# A Minibinder Against a STAS Domain Protein, Mutation by Mutation

## The target and the starting design

Our target is a STAS domain protein from Pirellulaceae, annotated as a sulfate transporter/antisigma-factor antagonist. The structures and the outcomes are all computed: they reflect how good each interface is predicted to be, and no experiment stands behind them.

Target sequence: MSNLGSSPVNHSNQNHRDPSIEKGPCSNNGSEQTVTCSTQQLNSLKNARKLSQELVRWMRRQTESQEQSSQSVQTLKLDLGGVDRLSSVGVNELIEINRKARKMGVKLILTEVGEAVQEVFAVTRLERMFHVVNTSPS

Starting binder sequence: DILKLKAELMDEEAEALKKLRKAKKKGDKKEIKKLMKEFKKRVEKKIEKAEKEGDEDELIKFILMVIQFLAFIQRLLQ

The two are predicted to dock like this:
């Protein structure tokens, strides 16, 4: 079982005393972050590396703050709705982000993947490496 | 073996490029579409094989080669 390691006890949130939540999951801890990506951002080496570094920094902060609270899984969602094509540079950076997320115990989800990008993922079988969630209307 | 699959991929890319250039020179858009569909199917099968035969790092390199070629072909066919 992959644990995120020990962190200082901190029942996060609104500065109230003990939460009313039983031994179940903590409510409302903001265990999910959504980041919207664009074609320009992913297909420029400079911009893609900046994005990757920012996401790794976010993931590192989340694992450090999660020590003794409930073991809610941190989720990073990348919204690719603004991405109409993906170069090898962009794919490589997504792969590296995915590797870092796995190592840190963060669940990486790709959302709103358009037809052109989805076709590339299908041909290259990258959809087996990534957790791709098409637009779920529910 | 991943190295063998890479060599086979390079051969298939060279053959596909040759056929695509010929079809583009003729303006045969239906042939271009057919050739691309056939190439993508063959590449998908090679990646599936590479996924089973290689480690993850070698598979990723193989995938990036495919993506670079697809991007090149897209520009060529514009």
């Amino acid at each position: 079982m992959s644990n995120l390691g020990s962190s200082p006890v901190n029942h996060s949130n609104q500065n109230h005393r003990d939460p009313s939540i039983e031994k179940g999951p903590c409510s409302n801890n903001g265990s999910e972050q959504t980041v919207t990506c664009s074609t320009q951002q992913l297909n420029s080496l400079k911009n893609a590396r900046k994005l990757s570094q920012e996401l790794v920094r976010w993931m590192r902060r989340q694992t450090e703050s999660q020590e003794q609270s409930s073991q809610s899984v941190q989720t990073l969602k990348l919204d690719l709705g603004g991405v109409d094509r993906l170069s090898s540079v962009g794919v490589n950076e997504l792969i590296e982000i995915n590797r870092k997320a796995r190592k840190m115990g963060v669940k990486l989800i790709l959302t709103e993947v358009g037809e052109a990008v989805q076709e590339v993922f299908a041909v290259t079988r990258l959809e087996r490496m990534f957790h791709v969630v098409n637009t779920s209307p529910s | 073996d991943i190295l063998k699959l890479k060599a086979e991929l390079m051969d298939e890319e060279a053959e596909a490029l040759k056929k695509l250039r010929k079809a583009k020179k003729k303006g045969d858009k239906k042939e271009i579409k057919k050739l691309m569909k056939e190439f993508k199917k063959r590449v998908e099968k090679k990646i599936e094989k590479a996924e089973k035969e290689g480690d993850e790092d070698e598979l990723i390199k193989f995938i990036l080669m495919v993506i670079q070629f697809l991007a090149f072909i897209q520009r060529l066919l514009q």

The binder is a 78-residue minibinder, and its second and third helices do the touching. On the target, picture an oily strip with charge around it. S88, V91, N92 and I95 lie along one helix, with the basic residues R99 and R102 further on. Nearby are E119, V120, V123, T124 and L126, and R125 sits in a loop.

Helix 3 of the binder lays I60, I63, L64, V66 and I67 over the oily part, while its acids E56 and D57 pair with target R102 and R99. On helix 2, K40 pairs with target E119, I47 rests on T124 and R125, and E44, E48 and E51 gather around R125. This design is our first reference. Each variant is compared with the best design so far.

## L59A and I60R

Two neighbors on helix 3 change together: L59 becomes alanine and I60 becomes arginine. Regarding the target, this variant is predicted to be a far worse binder than the reference, which stays as it is. In the reference, I60 sits against target I95, while L59 has no steady contact. In the variant, the model no longer settles on a dependable docking. A likely factor is the charged arginine replacing an oily side chain against I95, though L59A could contribute too.

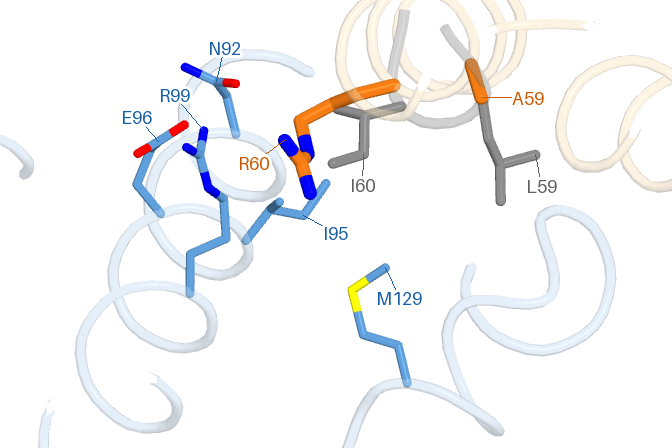
Close-up of L59A and I60R near target residues N92, I95, E96 and R99, with the old side chains in gray, the new ones in orange and the target's residues in blue. Only one of the repeated predictions is pictured each time, with dashes for its possible hydrogen bonds; a bond that most other predictions lack is treated as absent in the text.

## I47V and I67V

Here two isoleucines, I47 on helix 2 and I67 on helix 3, each shrink to valine. The variant is predicted to associate with the target more readily than the reference, and it becomes the new reference. V47 keeps its contacts with target T124 and R125. V67 keeps S88 and V91, gives up V120 and T124, and picks up S87. Elsewhere, binder L70 now reaches target V123. Perhaps the smaller side chains let the helices settle a little differently, but the two mutations come as a pair and we can't divide the credit.

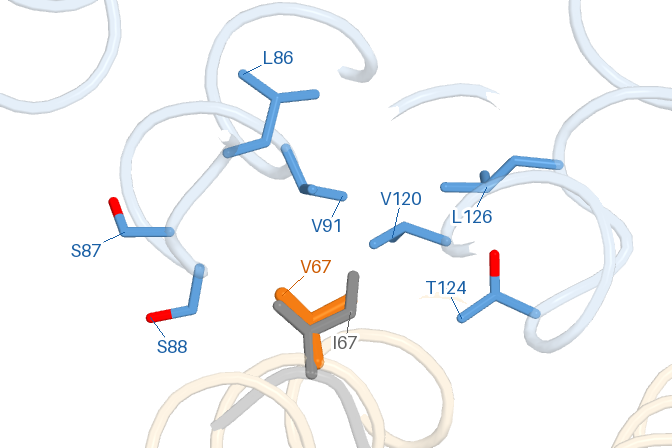
Close-up of I67V among target residues S87, S88, V91, V120 and T124.

## E48K

Now a single mutation on helix 2 reverses a charge: E48 becomes lysine, facing target R125. Mutant E48K, predicted classification: affinity-neutral, with binding about the same as the reference. The reference is kept. You might expect two positive charges to repel each other, and K48 does sit close to R125. But it also still rests against that arginine, and this retained contact may offset the clash of charge.

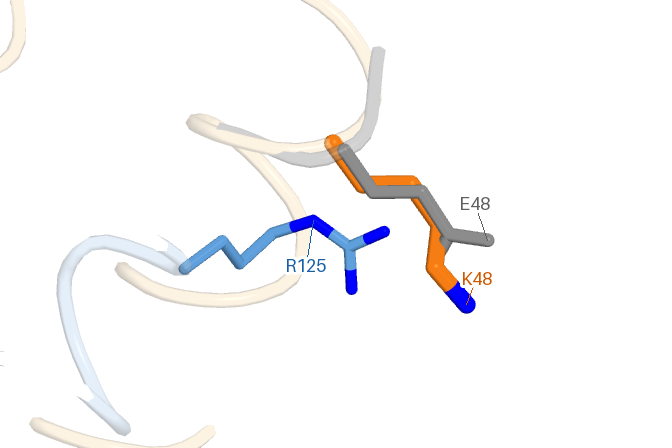
Close-up of E48K beside target residue R125.

## E44I, E48S and E56D

Three acidic positions change at once: E44 to isoleucine, E48 to serine and E56 to aspartate. This variant is predicted to be a weaker binder than the reference, so nothing carries forward. I44 leaves target R125 for V123. S48 stays against R125 and adds a hydrogen bond to it. D56 loses the salt bridge to R102 and has only a marginal contact with R99. Aspartate keeps the charge but is shorter than glutamate, which may be why the pairing goes. The three mutations aren't separated.

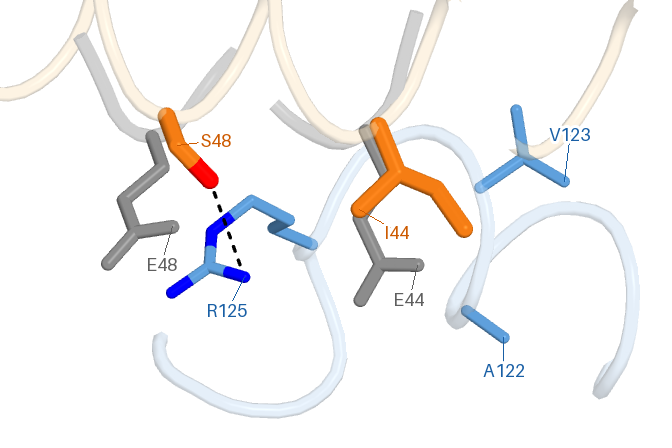
Close-up of E44I and E48S near target residues A122, V123 and R125.

## V47A and E48S

Next, V47 is cut down to alanine, and its neighbor E48 becomes serine. Regarding the target, the variant is expected to be a far worse binder than the reference, and the reference holds. V47 had been resting on target T124 and R125, with E48 also against R125. With both changed, the predicted docking is no longer reliable. Alanine offers less surface to T124 and R125, which may matter here, but the pair doesn't tell us how much belongs to each mutation.

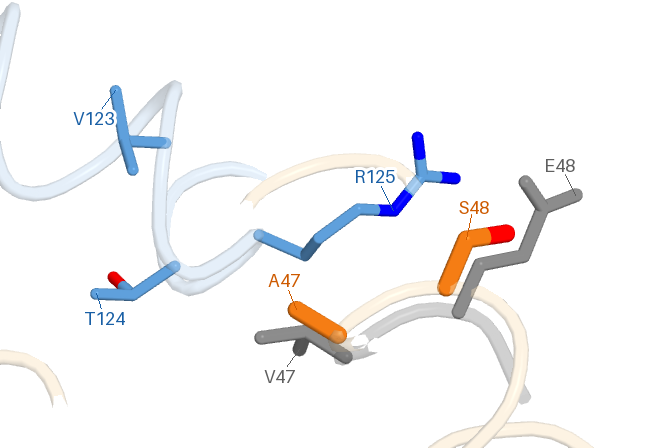
Close-up of V47A and E48S near target residues V123, T124 and R125.

## E56S and D57N

At the start of helix 3, both acids lose their charge: E56 becomes serine and D57 becomes asparagine. The variant is predicted to associate less readily than the reference, which remains in place. Before, E56 paired with target R102 and D57 with R99. Afterward both salt bridges are gone, and S56 and N57 have only slight contact with R99. The simplest inference is electrostatic: two basic target residues lose their acidic partners.

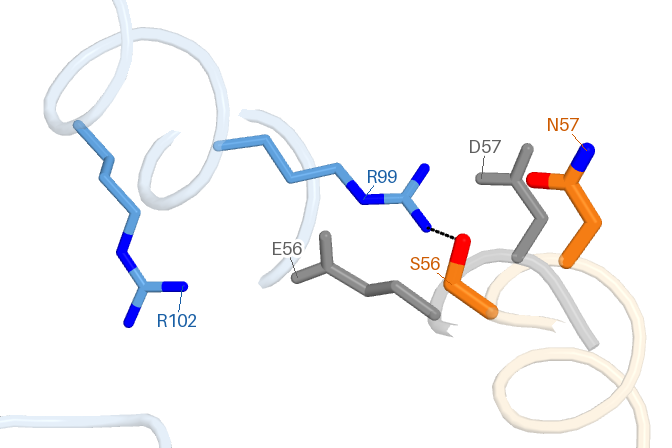
Close-up of E56S and D57N near target residues R99 and R102.

## V43T

One mutation this time, on helix 2: V43, which rests against target V123, becomes threonine. Mutant V43T, predicted classification: affinity-enhancing, and T43 joins the reference. The listed contact is the same before and after, with V123 in both cases. Threonine is close to valine in size but carries a hydroxyl group. The contacts don't show why that helps, so we leave this one unexplained.

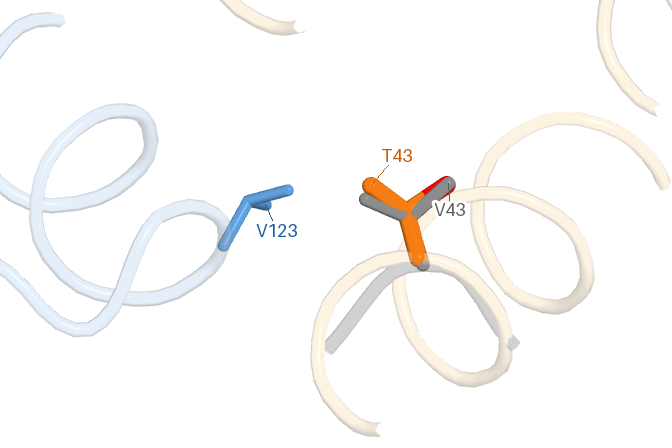
Close-up of V43T beside target residue V123.

## E48N

We return to position 48, where glutamate now becomes asparagine. The E48N variant is predicted to be a weaker binder than the reference, and it is set aside. N48 itself looks well placed, still touching target R125 and now hydrogen bonded to it. The loss appears next door: binder E51 gives up its salt bridge and packing with R125 and pairs with target R128 instead. That rearrangement may be the cost. Loss of the negative charge at 48 can't be the whole story, since lysine there came out about even.

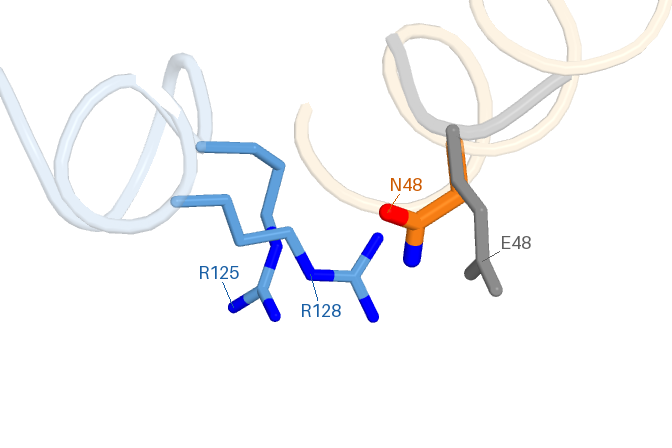
Close-up of E48N near target residues R125 and R128.

## E48K and L70F

Lysine comes back at position 48, this time with L70 on helix 3 enlarged to phenylalanine. Regarding the target, the double variant is predicted to be a far worse binder than the reference, which stands. Yet the direct contacts look much the same: K48 still rests on target R125, and F70 still meets V123. E48K was roughly neutral alone in an earlier background, so suspicion turns to the bulkier aromatic ring, but this pair can't settle it.

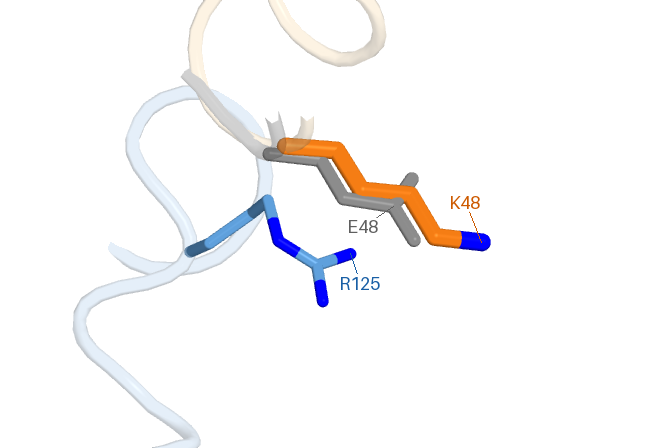
Close-up of E48K beside target residue R125.

## E44M, V47I and E56K

Three positions move together: E44 to methionine, V47 back to isoleucine, and E56 to lysine. The variant is predicted to associate far less readily than the reference, and none of the three is kept. M44 holds on to target V123 but loses R125, including a salt bridge. I47 has the same partners as V47. K56 has no steady contact, where E56 had paired with both R99 and R102. A positive side chain facing two arginines is a plausible problem, though the trio hides each mutation's share.

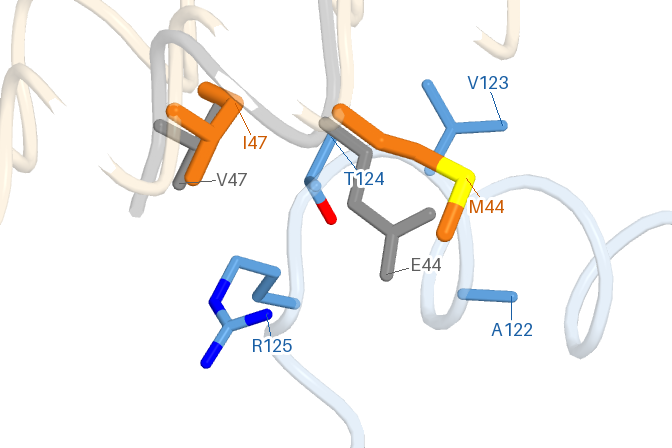
Close-up of E44M and V47I near target residues A122, V123, T124 and R125.

## L70F

Now the leucine-to-phenylalanine change at position 70 stands alone. Mutant L70F, predicted classification: strongly affinity-reducing, so L70 stays in the reference. F70 still touches target V123, but at a distance binder E56 loses its salt bridge with R102. The larger ring may push helix 3 into a poorer seat. This variant also shows that L70F by itself is enough for a large predicted loss.

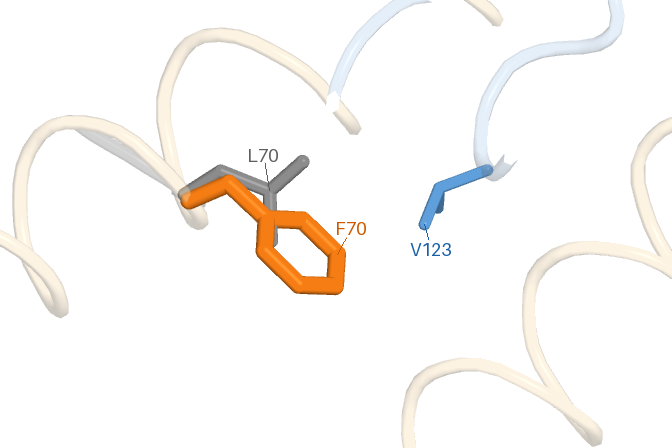
Close-up of L70F beside target residue V123.

## E38R, E44R and E48K

Helix 2 now turns from acidic to basic at three positions: E38R, E44R and E48K. This variant is predicted to be no different from the reference in binding, or close to it, and the reference is unchanged. Position 38 has no steady contact either way. R44 gives up the salt bridge with target R125 and sits near that like charge, but it pairs with E127 and hydrogen bonds to the backbone of A122. K48 stays against R125. New partners may be making up for the lost one.

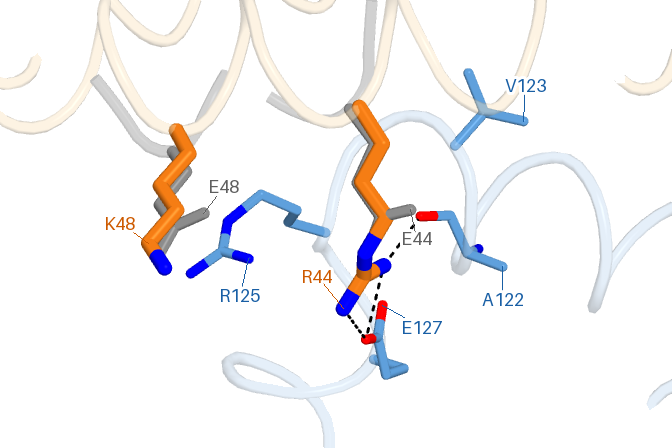
Close-up of E44R and E48K near target residues A122, V123, R125 and E127.

## K40M, E44D and V67E

This set spans both helices: K40 becomes methionine, E44 aspartate and V67 glutamate. Regarding the target, the variant is predicted to be a far worse binder than the reference, which is retained. The reference has K40 paired with target E119, E44 with R125, and V67 against S87, S88 and V91. With all three changed, no trustworthy docking emerges. Putting a charge where V67 met V91 is one likely problem, and the loss of lysine's pairing with E119 could be another.

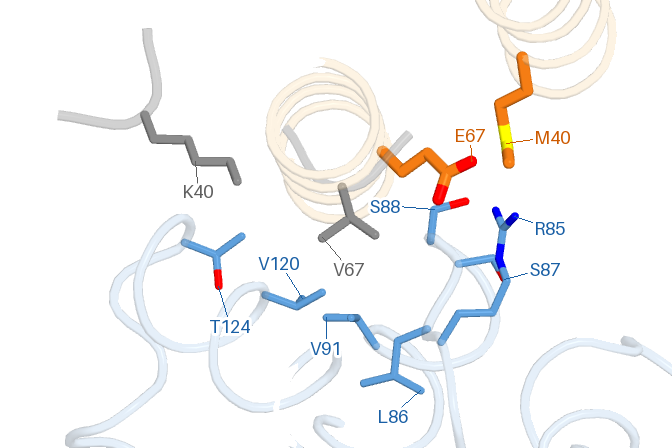
Close-up of K40M and V67E near target residues S87, S88, V91, V120 and T124.

## V47P, D57L and Q68M

Proline enters helix 2 at position 47, with D57 changed to leucine and Q68 to methionine on helix 3. The variant is predicted to associate far less readily than the reference, and we move on without it. Again the model finds no dependable docking. Proline generally disrupts the middle of a helix, which is a reasonable suspect. D57L also removes the acid that pairs with target R99, so the blame remains shared.

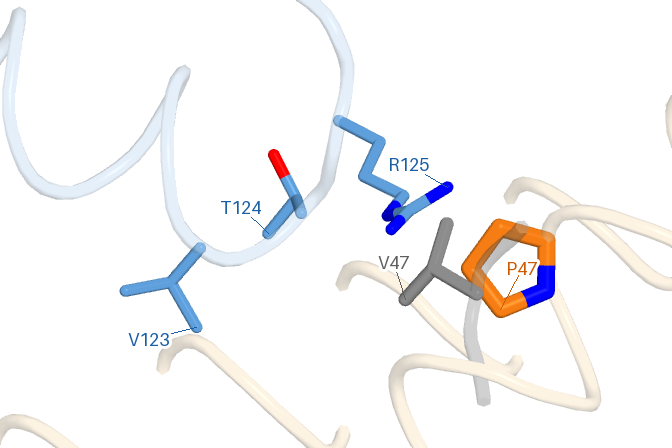
Close-up of V47P near target residues V123, T124 and R125.

## E56Q, L64K and L70V

All three mutations fall on helix 3: E56 to glutamine, L64 to lysine and L70 to valine. Mutant E56Q, L64K, L70V, predicted classification: strongly affinity-reducing, with the reference kept. Q56 loses both salt bridges. K64 gains a hydrogen bond to target N92 but leaves S88 and V91, and V70 has only a weak hold on V120 and V123. New contacts from binder V67 to V120 and from Q74 to E119 evidently don't compensate. Losing charge at 56 and oily surface at 64 may both count.

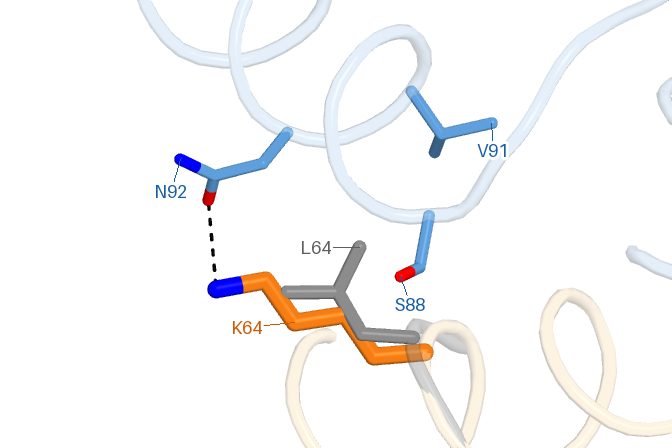
Close-up of L64K near target residues S88, V91 and N92.

## K19L, E44R and I60Q

One mutation falls on each helix: K19L on helix 1, E44R on helix 2 and I60Q on helix 3. The variant is predicted to be a stronger binder than the reference, and all three mutations are carried forward. Position 19 has no steady contact before or after. R44 again pairs with target E127 and bonds to the backbone of A122, while binder E48 gains a salt bridge with R125. Q60 keeps I95 and hydrogen bonds to N92, E96 and R99. A polar, uncharged side chain may suit that mixed spot, but no variant separates the three.

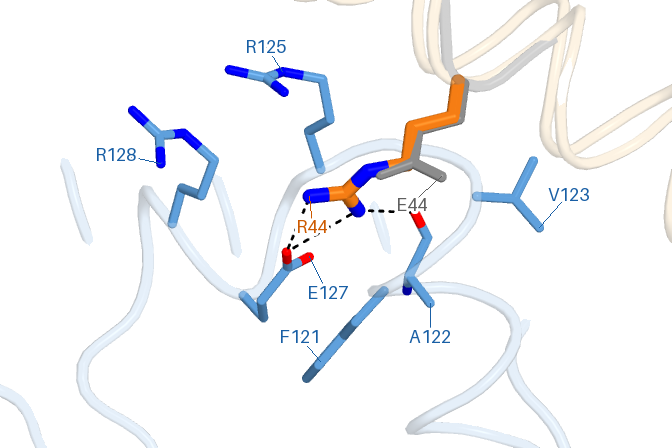
Close-up of E44R near target residues A122, V123, R125 and E127.

## E56L and V67I

On helix 3, E56 becomes leucine and V67 returns to isoleucine. Regarding the target, this variant is predicted to be a far worse binder than the reference, which remains. I67 actually touches more of the target, adding V120 and T124. L56, however, has no steady contact where glutamate paired with R99 and R102, and K40 loses its packing on E119. The missing charge at 56 is a fair suspect, and the wider contact at 67 clearly doesn't rescue the pair.

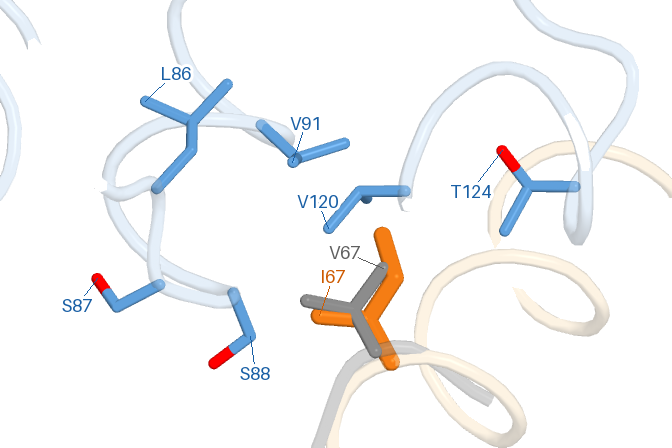
Close-up of V67I near target residues S87, S88, V91, V120 and T124.

## E48W

Position 48 now receives its largest side chain, tryptophan. The variant is predicted to associate about as readily as the reference, so E48 stays. The salt bridge with target R125 disappears, but W48 still rests against that arginine. A broad aromatic surface may make up for the lost charge.

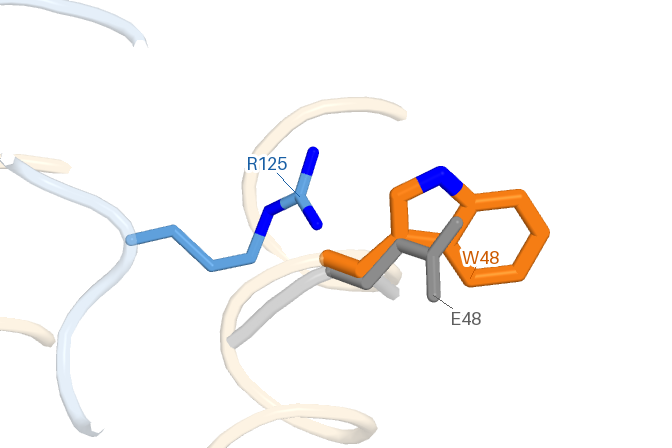
Close-up of E48W beside target residue R125.

## The final design

The best design overall is the one that arrived with K19L, E44R and I60Q. Together with V43T, I47V and I67V, it carries six mutations from the start, and it is predicted to bind far better than the starting design, with a confident modelled interface.

Final binder sequence: DILKLKAELMDEEAEALKLLRKAKKKGDKKEIKKLMKEFKKRTRKKVEKAEKEGDEDELQKFILMVVQFLAFIQRLLQ

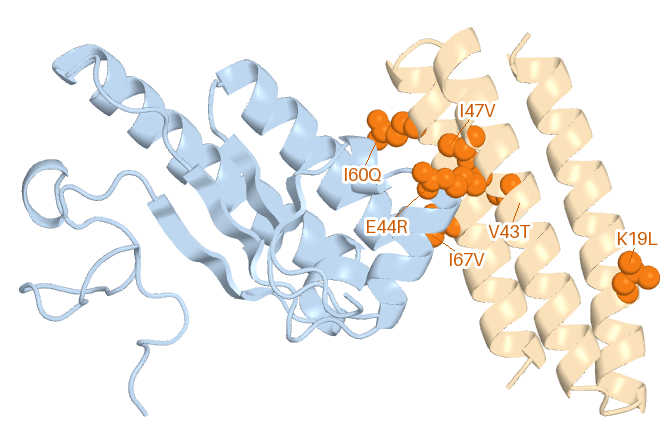
The whole final complex, with the target in pale blue, the binder in pale orange, and the side chains that differ from the start as orange spheres.

## What this target wants from a binder

The predictions favor acids at the start of helix 3. E56 and D57 face target R99 and R102, and every variant that changes either one comes out worse. That includes aspartate at 56, so length may matter as well as charge. All those changes came in combinations, so the cost of each alone is unknown.

Over the oily strip, the predictions favor modest, well-fitted side chains. Valine at 47 and 67 arrived in an improved design, and the variants that move away from it lose, though always in company. L64 suits S88, V91 and N92, and its one replacement, lysine, appears in a losing set. L70 should stay leucine: phenylalanine there is costly even alone. Threonine at 43 helps by itself, for reasons the contacts don't reveal. At 60, near I95 and R99, glutamine sits in a winning set and arginine in a losing one.

Around R125, helix 2 has more freedom. Position 48 accepts glutamate, lysine or tryptophan at about equal predicted strength, but asparagine is worse, and serine appears only in losing sets. At 44, arginine can reach E127 and the backbone of A122, and it features in one neutral set and one improved one. K40 is worth keeping opposite E119, since its only replacement came in a failing trio.

What should you avoid? The predictions count against removing the acids that face R99 and R102, putting charge into the oily strip, enlarging position 70, and placing proline in the middle of helix 2. And look beyond the count of contacts: several variants keep or even add them and are still predicted to bind worse.